# Mutating a minibinder against a biotin carrier protein

The target is the biotin carboxyl carrier protein of Rhodococcus acetyl-CoA carboxylase, possibly just one domain of it.

Target sequence: MAASIAAAPAPAAPPAVDTTGCIEVRAQTVGAFWVAPGPGEPPFVQVGQTVEAGQQIAIVEVMKLMNPVVTPQGGEIVQICATNADLVEFDQPLFLIRPTDG

Starting binder, 86 residues: QPRAEPEGLSPEEIERMRRLNQAAARDGDVEALAEAVEIPGDPETKELFRDFQREYRRNPGGFRRAARRFMRRYMERERRRRRAAQ

Co-folded model of the target and the binder:
């Protein structure tokens, strides 16, 4: 009989998402994180969406400089790790992407 | 509703600004950050950047901390401006 299977992790606040094999897209600078190009506009991407290498998936705004965040690889958006309108820090994870290598 | 739009910039200028931000962030390139500050052209932002430069000169190993503080003050000012404009 195996050990107790009821030893679930205490917090389940993060999504029940399998992150195995994912790559991270990280902030290249400090700034305001935007998931859409403007107020009231639809987001660049959604969780579950397939994206292509070089596709813009967010903005980090630095003093009115709109810095596009692009994915380095094609794949599926597994998670958005930062909150819209919040300050993100240099080298902070912004997205998890599962490569669609095959 | 405040909007940060790059409509007045050419695609080449936008790409150049991205490279400046990358150089500043990756290498602690203060000159690249200085050039990026000039684009808003606003005296209060230039004054905030002057404070950043003073802090950086006192502690050159603290580029990331100084840049973070500069950006936080900039964002706080932007929130205040948005509130006052409504």
């Amino acid at each position: 009989m195996a050990a107790s299977i009821a030893a679930a992790p205490a917090p389940a606040a993060p999504p029940a998402v399998d992150t195995t094999g994912c790559i991270e897209v990280r902030a290249q600078t400090v700034g305001a994180f935007w998931v859409a190009p403007g107020p009231g506009e639809p987001p660049f991407v959604q969780v579950g969406q397939t994206v292509e290498a070089g596709q813009q998936i967010a903005i980090v705004e630095v003093m009115k400089l709109m810095n596009p965040v692009v994915t380095p690889q094609g794949g599926e958006i597994v998670q958005i790790c930062a909150t819209n309108a919040d300050l993100v820090e240099f080298d902070q994870p912004l997205f998890l992407i599962r490569p669609t290598d095959g | 509703q405040p909007r940060a739009e790059p409509e007045g910039l050419s695609p080449e200028e936008i790409e150049r600004m991205r490279r400046l931000n990358q150089a500043a962030a990756r290498d602690g390139d203060v000159e690249a950050l200085a050039e990026a500050v000039e684009i808003p052209g606003d005296p209060e932002t230039k004054e905030l950047f002057r404070d950043f430069q003073r802090e950086y000169r006192r502690n050159p190993g603290g580029f990331r901390r100084a840049a973070r503080r500069f950006m936080r003050r900039y964002m706080e000012r932007e929130r205040r401006r948005r509130r006052a404009a409504q």

The site spans target strands and loops. Initially, the binder's N-terminal loop meets target P39, helix 1 meets L65, T29 and F90, and helix 4 covers V30, A32, V62, M63, L87 and E89.

All structures and binding outcomes here are computed, and none is measured. Each round mutates the incumbent, the best design so far, and is judged against it.

## Round 1: R3K/R68L

Q: Binder R3 rests on target P39, and R68 forms a salt bridge with target E89. What do lysine and leucine do?

A: Predicted binding is reduced, and the variant cannot be placed reliably. Leucine cannot pair with E89's charge, a plausible cost, though R3K may contribute.

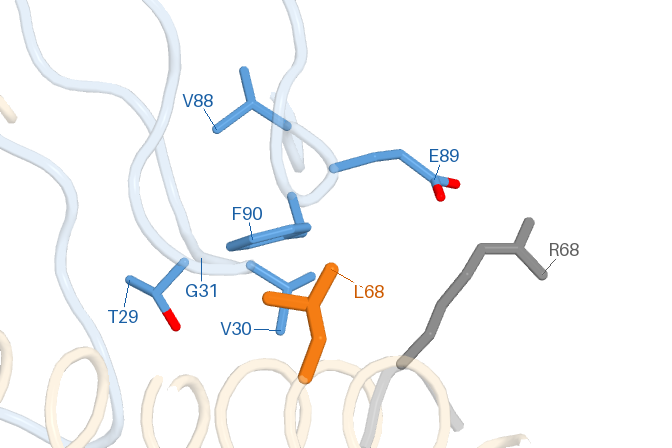
R68L overlaid near target V30, E89 and F90, with the old side chain gray, the new orange and the target blue. The close-ups each come from a single predicted structure, whose polar contacts are dashed; the text goes by what most predictions agree on, which may be fewer bonds.

## Round 2: P2H/N21H

Q: Binder P2 grazes target P39, while N21 brushes target T29, V62 and L65. How do histidines fare?

A: The variant ranks worse. Its position on the target is uncertain, so contacts offer no explanation.

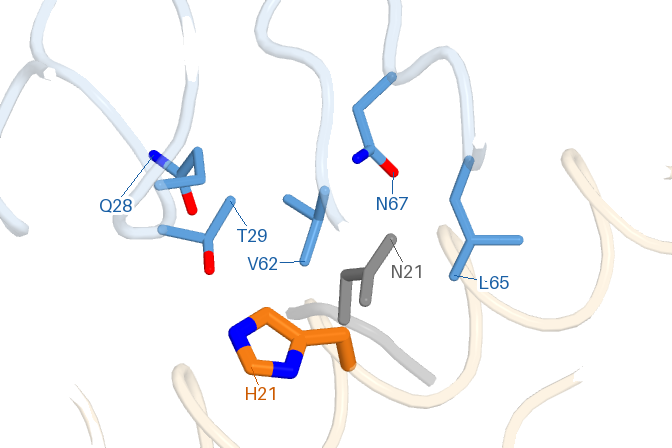
N21H overlaid near target T29, V62 and L65.

## Round 3: Q1P/R3F

Q: Binder Q1 and R3 both lean on target P39. What happens with proline and phenylalanine?

A: Predicted binding is greatly improved, and this becomes the incumbent. P1 makes only glancing contact, but F3 nestles against target W34, P37, G38, P39 and M66, with a backbone hydrogen bond to P37. An aromatic ring probably suits this nonpolar patch, although neither mutation is tested alone.

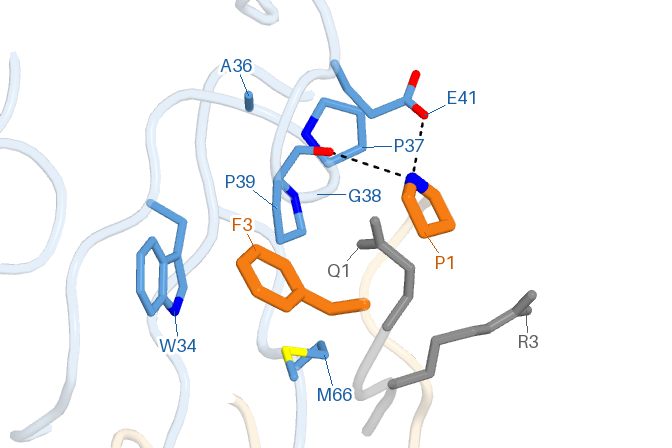
R3F and Q1P, old binder overlaid, beside target W34, P37, P39 and M66.

## Round 4: P1H/R68I

Q: Binder P1 skims target G38, P39 and E41; R68 touches target L87 and pairs with E89. What about histidine and isoleucine?

A: The pair is predicted to weaken binding. H1 finds no lasting contact, and I68 touches E89 without a salt bridge. Binder F3 also loses its backbone hydrogen bond, so either site could be responsible.

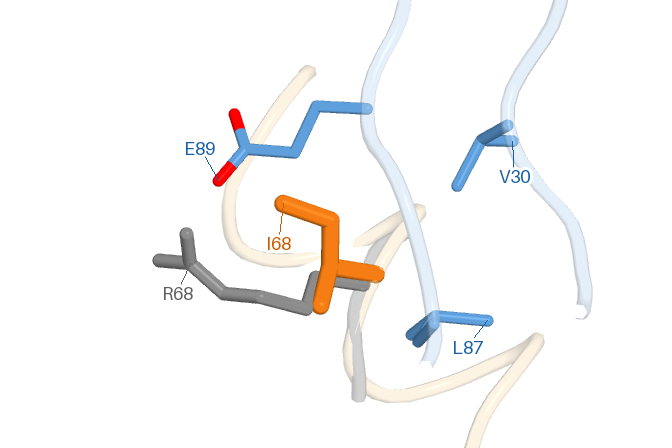
R68I beside target V30, L87 and E89.

## Round 5: P1L/I14L

Q: Binder P1 lightly meets the target's P39 loop, and I14 sits against target L65. Does leucine suit both?

A: Predicted binding is much weaker. No dependable pose emerges, leaving the cause unresolved.

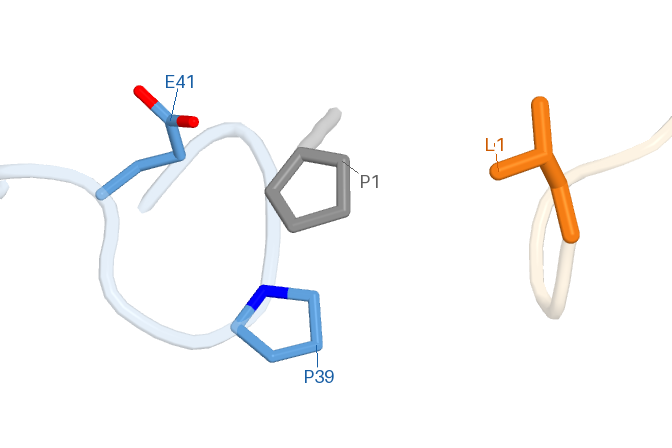
P1L overlaid near target P39 and E41.

## Round 6: P40S

Q: Binder P40, in helix 2, has no consistent target contact. Does serine change anything?

A: The design is predicted to bind more tightly, and S40 is kept. It too stays clear of the target, but binder T45 now reaches target M63 and binder M75 reaches target D86. Removing a rigid proline may let the helices settle differently.

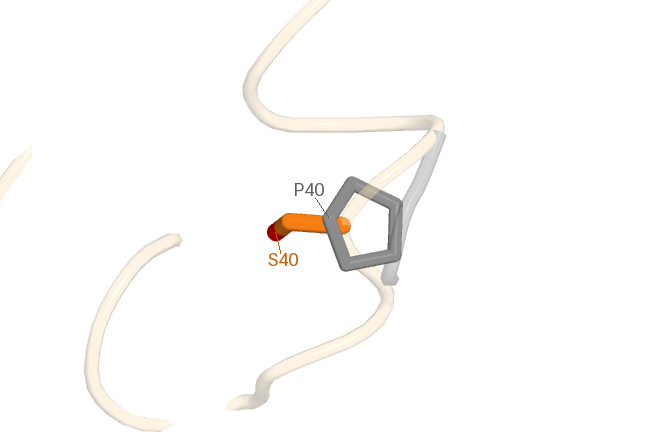
P40S, with no target residue close enough to draw.

## Round 7: R72I/R82K

Q: In binder helix 4, R72 lies against target L87 and R82 forms a salt bridge with target E61. Can isoleucine and lysine substitute?

A: Predicted binding is reduced. I72 still meets L87, but K82 loses E61, and the previous round's new contacts disappear. Lysine keeps the charge but may lack the necessary reach.

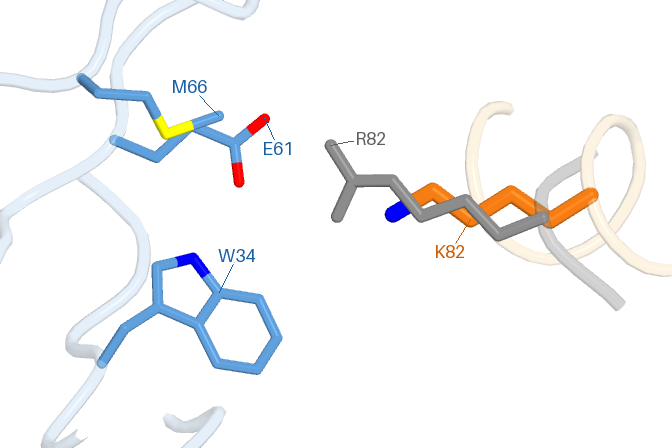
R82K near target W34, E61 and M66.

## Round 8: A36V

Q: Binder A36, in helix 2, just brushes target M63. What does a larger side chain do?

A: It ranks worse. V36 presses against M63, but binder M17 loses that residue and binder M71 loses target V62. The extra bulk seems to displace existing packing.

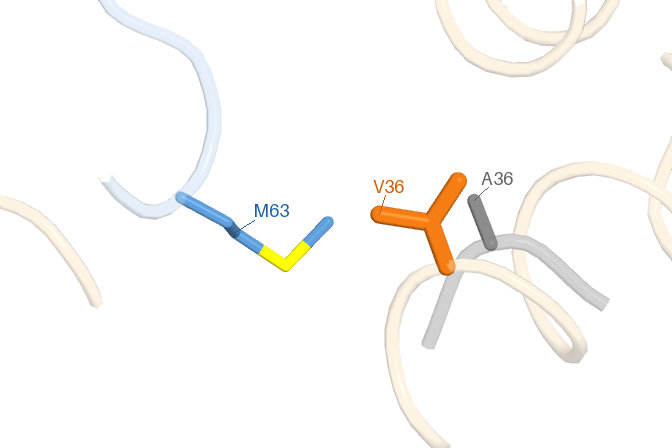
A36V beside target M63.

## Round 9: F3Y/M17F

Q: Binder F3 occupies the target's W34 patch, and M17 contacts target M63 and L65. How do tyrosine and phenylalanine compare?

A: The variant is predicted to bind more weakly. Both rings keep the old partners, but the backbone hydrogen bond to target P37 goes, as does binder M71's contact with target V62. Either larger residue might shift the fit.

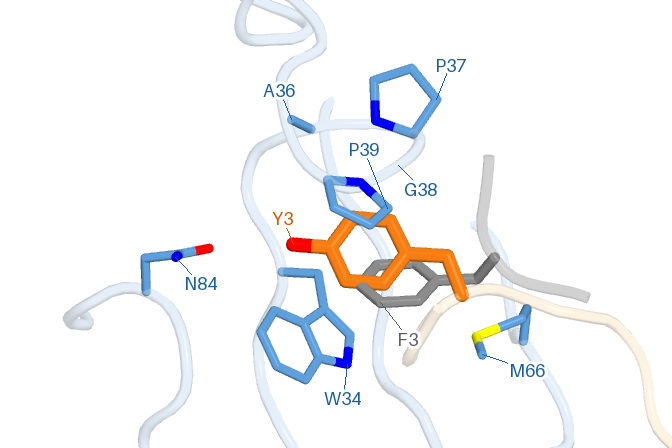
F3Y among target W34, P37, P39 and M66.

## Round 10: P6Y

Q: Binder P6, in the N-terminal loop, lies against target K64 and L65. What does tyrosine bring?

A: Predicted binding is weaker. Y6 keeps K64 but loses L65, while binder E5 gains a hydrogen bond to target M66's backbone. The ring may be too large to fit against L65.

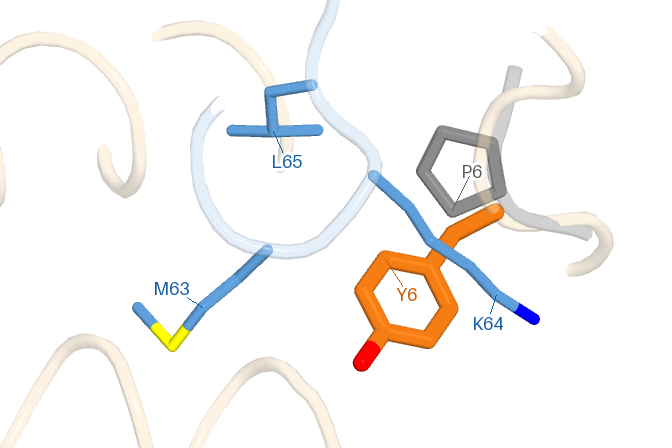
P6Y beside target M63, K64 and L65.

## Round 11: R26Y/M75I

Q: Binder R26 leans on target F90, and M75 spans target A32, D86 and L87. What follows from tyrosine and isoleucine?

A: This design ranks far worse. Y26 keeps F90, while I75 loses D86. Elsewhere, binder I14, N21 and R64 lose interactions with target L65, T29 and E89, respectively. Such scattered losses suggest the binder has shifted, through either mutation.

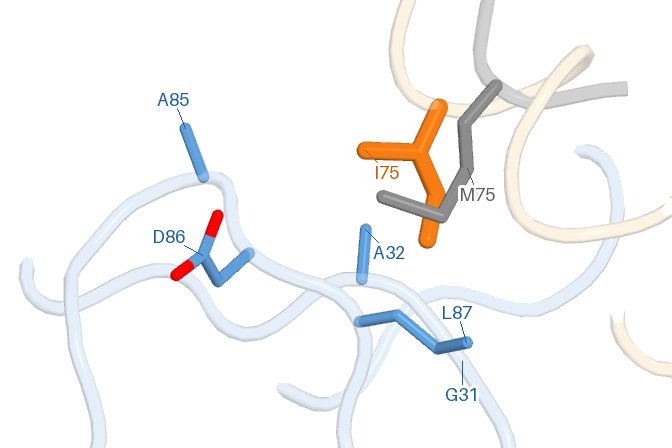
M75I near target A32, D86 and L87.

## Round 12: P6I/Y74V

Q: Binder P6 contacts target K64 and L65; Y74 touches target M63 and hydrogen-bonds to K64's backbone. What do isoleucine and valine do?

A: Predicted binding is improved, and both are carried forward. I6 keeps proline's partners and adds a backbone hydrogen bond with K64, plausibly because it has the amide hydrogen proline lacks. V74 retains M63 but gives up tyrosine's hydrogen bond. Their separate contributions are unknown.

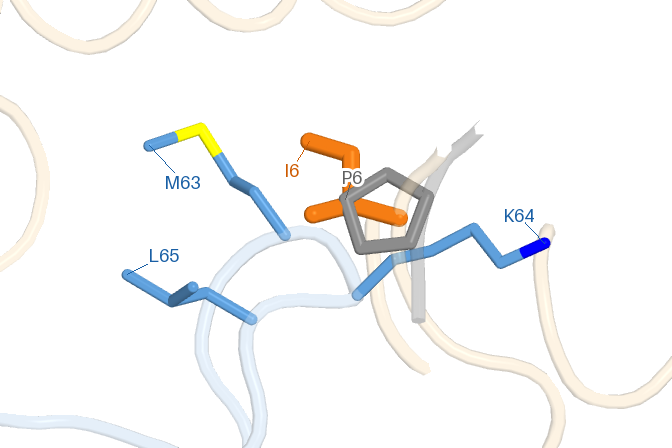
P6I beside target M63, K64 and L65.

## Round 13: M75Y

Q: Binder M75 now rests on target A32 and L87. How does tyrosine fare there?

A: It is predicted to weaken binding. Y75 additionally reaches target W34 and A85, hydrogen-bonding to A85's backbone, but binder R68 loses target L87. Flexible methionine may accommodate its neighbours better than a rigid ring.

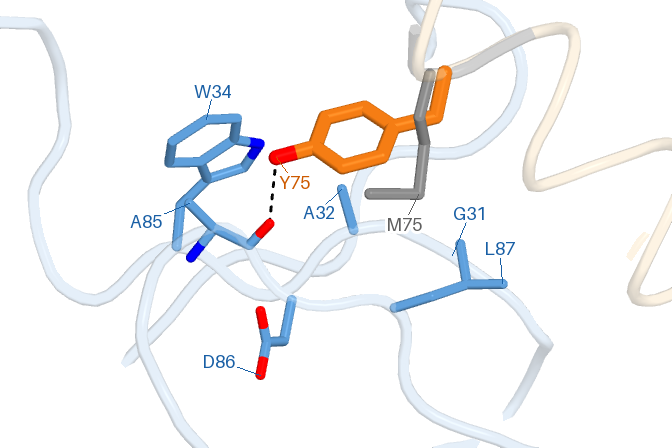
M75Y among target A32, W34, A85 and L87.

## Round 14: R18Q/A36S

Q: Binder R18, in helix 1, hydrogen-bonds to target N67, and A36 grazes target M63. What about glutamine and serine?

A: Predicted binding is reduced. Both contacts persist, but binder F3 loses its backbone hydrogen bond to target P37. That distant change may matter, though its cause is unclear.

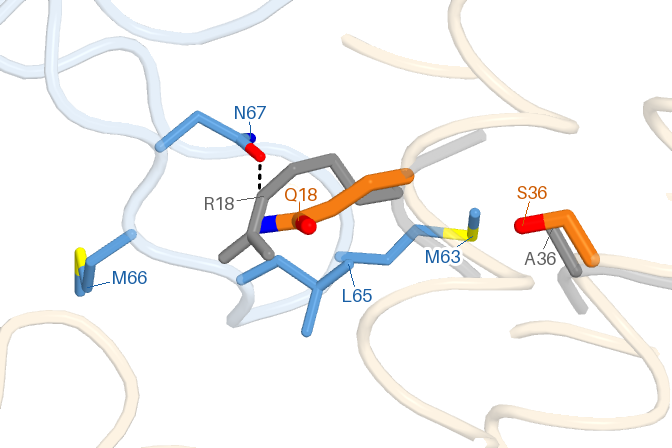
R18Q and A36S near target M63, L65 and N67.

## Round 15: R26K/M71Q

Q: Binder R26 touches target F90, and M71 covers target V30 and V62. What do lysine and glutamine change?

A: Predicted binding is essentially unchanged, and the incumbent stays. K26 keeps F90, while Q71 keeps V30 but loses V62. Both positions seem to tolerate another long, flexible side chain, unless their effects cancel.

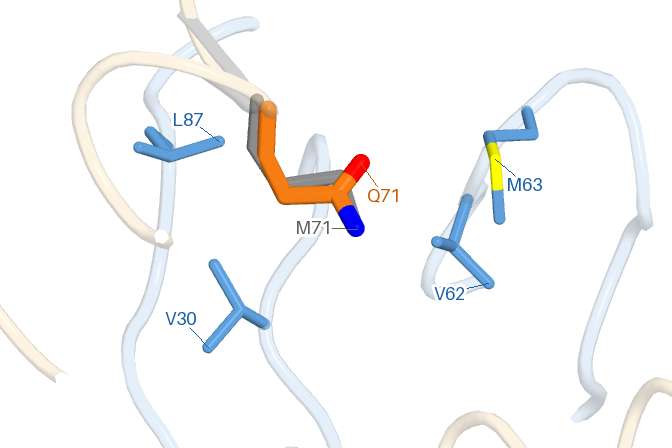
M71Q near target V30, V62 and M63.

## Round 16: I6Y/R82Y

Q: Binder I6 lies along target K64 and L65, and R82 pairs with target E61. How do tyrosines perform?

A: The variant is predicted to bind much more weakly. Y6 loses L65 and the backbone bond with K64, Y82 leaves the target, and binder F3's backbone bond disappears. Losing both loop bonds and a salt bridge probably adds up.

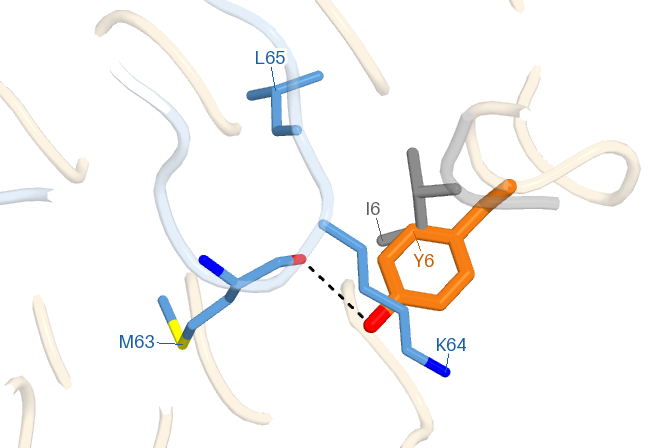
I6Y beside target M63, K64 and L65.

## Round 17: P2E/R26Y

Q: Binder P2 skims target P37, G38 and E41, and R26 meets target F90. What comes of glutamate and tyrosine?

A: Predicted binding is greatly reduced. E2 drifts from E41 and Y26 retains F90, which explains little. Charge repulsion from E41 is possible, and R26Y is suspect after round 11, but neither is isolated.

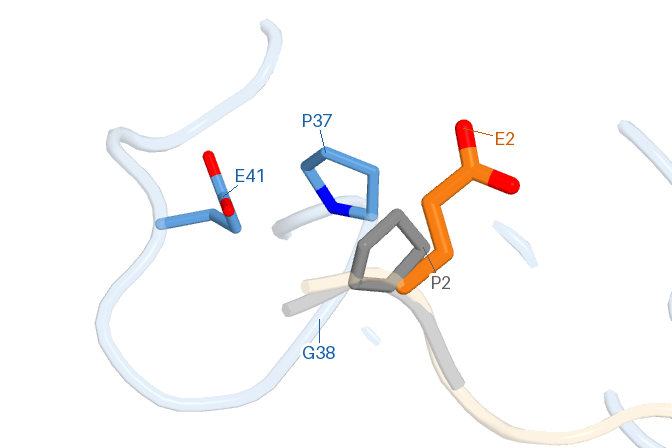
P2E near target P37, G38 and E41.

## Round 18: R18Y/Q22S

Q: Binder R18 hydrogen-bonds to target N67, and Q22 brushes target Q28 and T29. What do tyrosine and serine do?

A: The pair ranks far worse. Y18 touches N67 without a hydrogen bond, while S22 gains one to Q28's backbone. Binder F3 loses target W34 and P37, which may outweigh that gain.

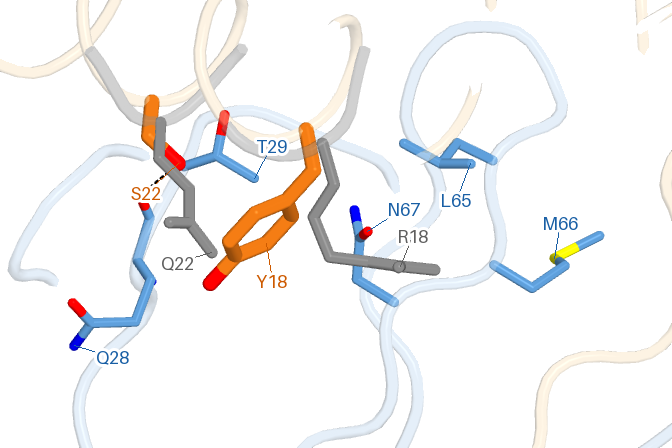
R18Y and Q22S near target Q28, T29 and N67.

## Round 19: I6D/R18T

Q: Binder I6 contacts target K64 and L65, and R18 bonds to target N67. How do aspartate and threonine fare?

A: Predicted binding is much weaker. T18 keeps the N67 bond, but D6 only skims the target, and the backbone bonds at binder positions 3 and 6 vanish. Aspartate probably suits nonpolar L65 poorly, despite lysine nearby.

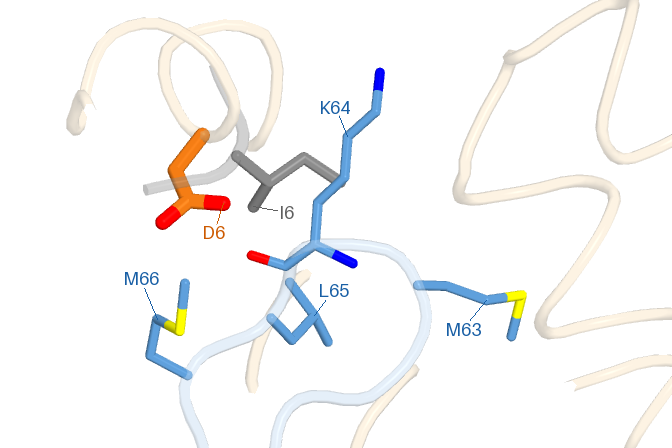
I6D near target K64, L65 and M66.

## The final design

The best design comes from round 12. It carries Q1P/R3F/P6I/P40S/Y74V, ranks far better than the start and has a confidently predicted interface.

Final sequence: PPFAEIEGLSPEEIERMRRLNQAAARDGDVEALAEAVEISGDPETKELFRDFQREYRRNPGGFRRAARRFMRRVMERERRRRRAAQ

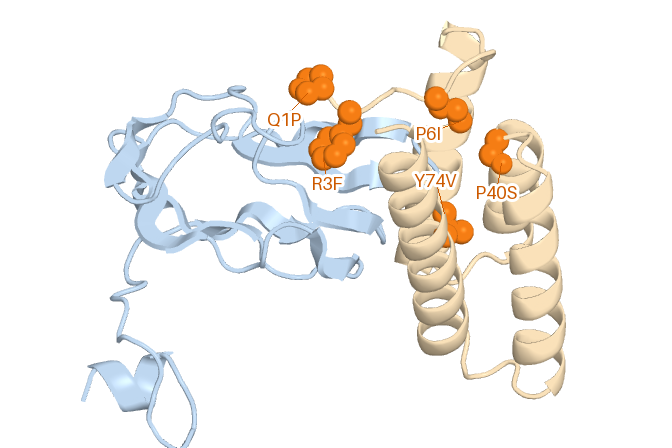
The final complex, target pale blue and binder pale orange, with side chains that differ from the start as orange spheres.

## What this target wants

The predictions favor a binder loop held by both packing and backbone hydrogen bonds: phenylalanine at position 3 against target W34, P37–P39 and M66, and isoleucine at 6 against target K64 and L65.

They also favor nonpolar cover for target M63 and L65, supplied by binder I14, M17, V37, F70 and V74, and methionine at 75 over target A32 and L87. Binder arginines at 68 and 82 pair with target E89 and E61, and R18 bonds to target N67, though these are only ever mutated alongside other positions. Away from the interface, serine is preferred to proline at 40.

The clearest things to avoid are tyrosine at binder positions 6 and 75 and valine at 36. Aspartate at 6 and tyrosine at 26 are suspect on paired evidence. Added contacts are no guarantee of stronger predicted binding when they come at the expense of existing ones.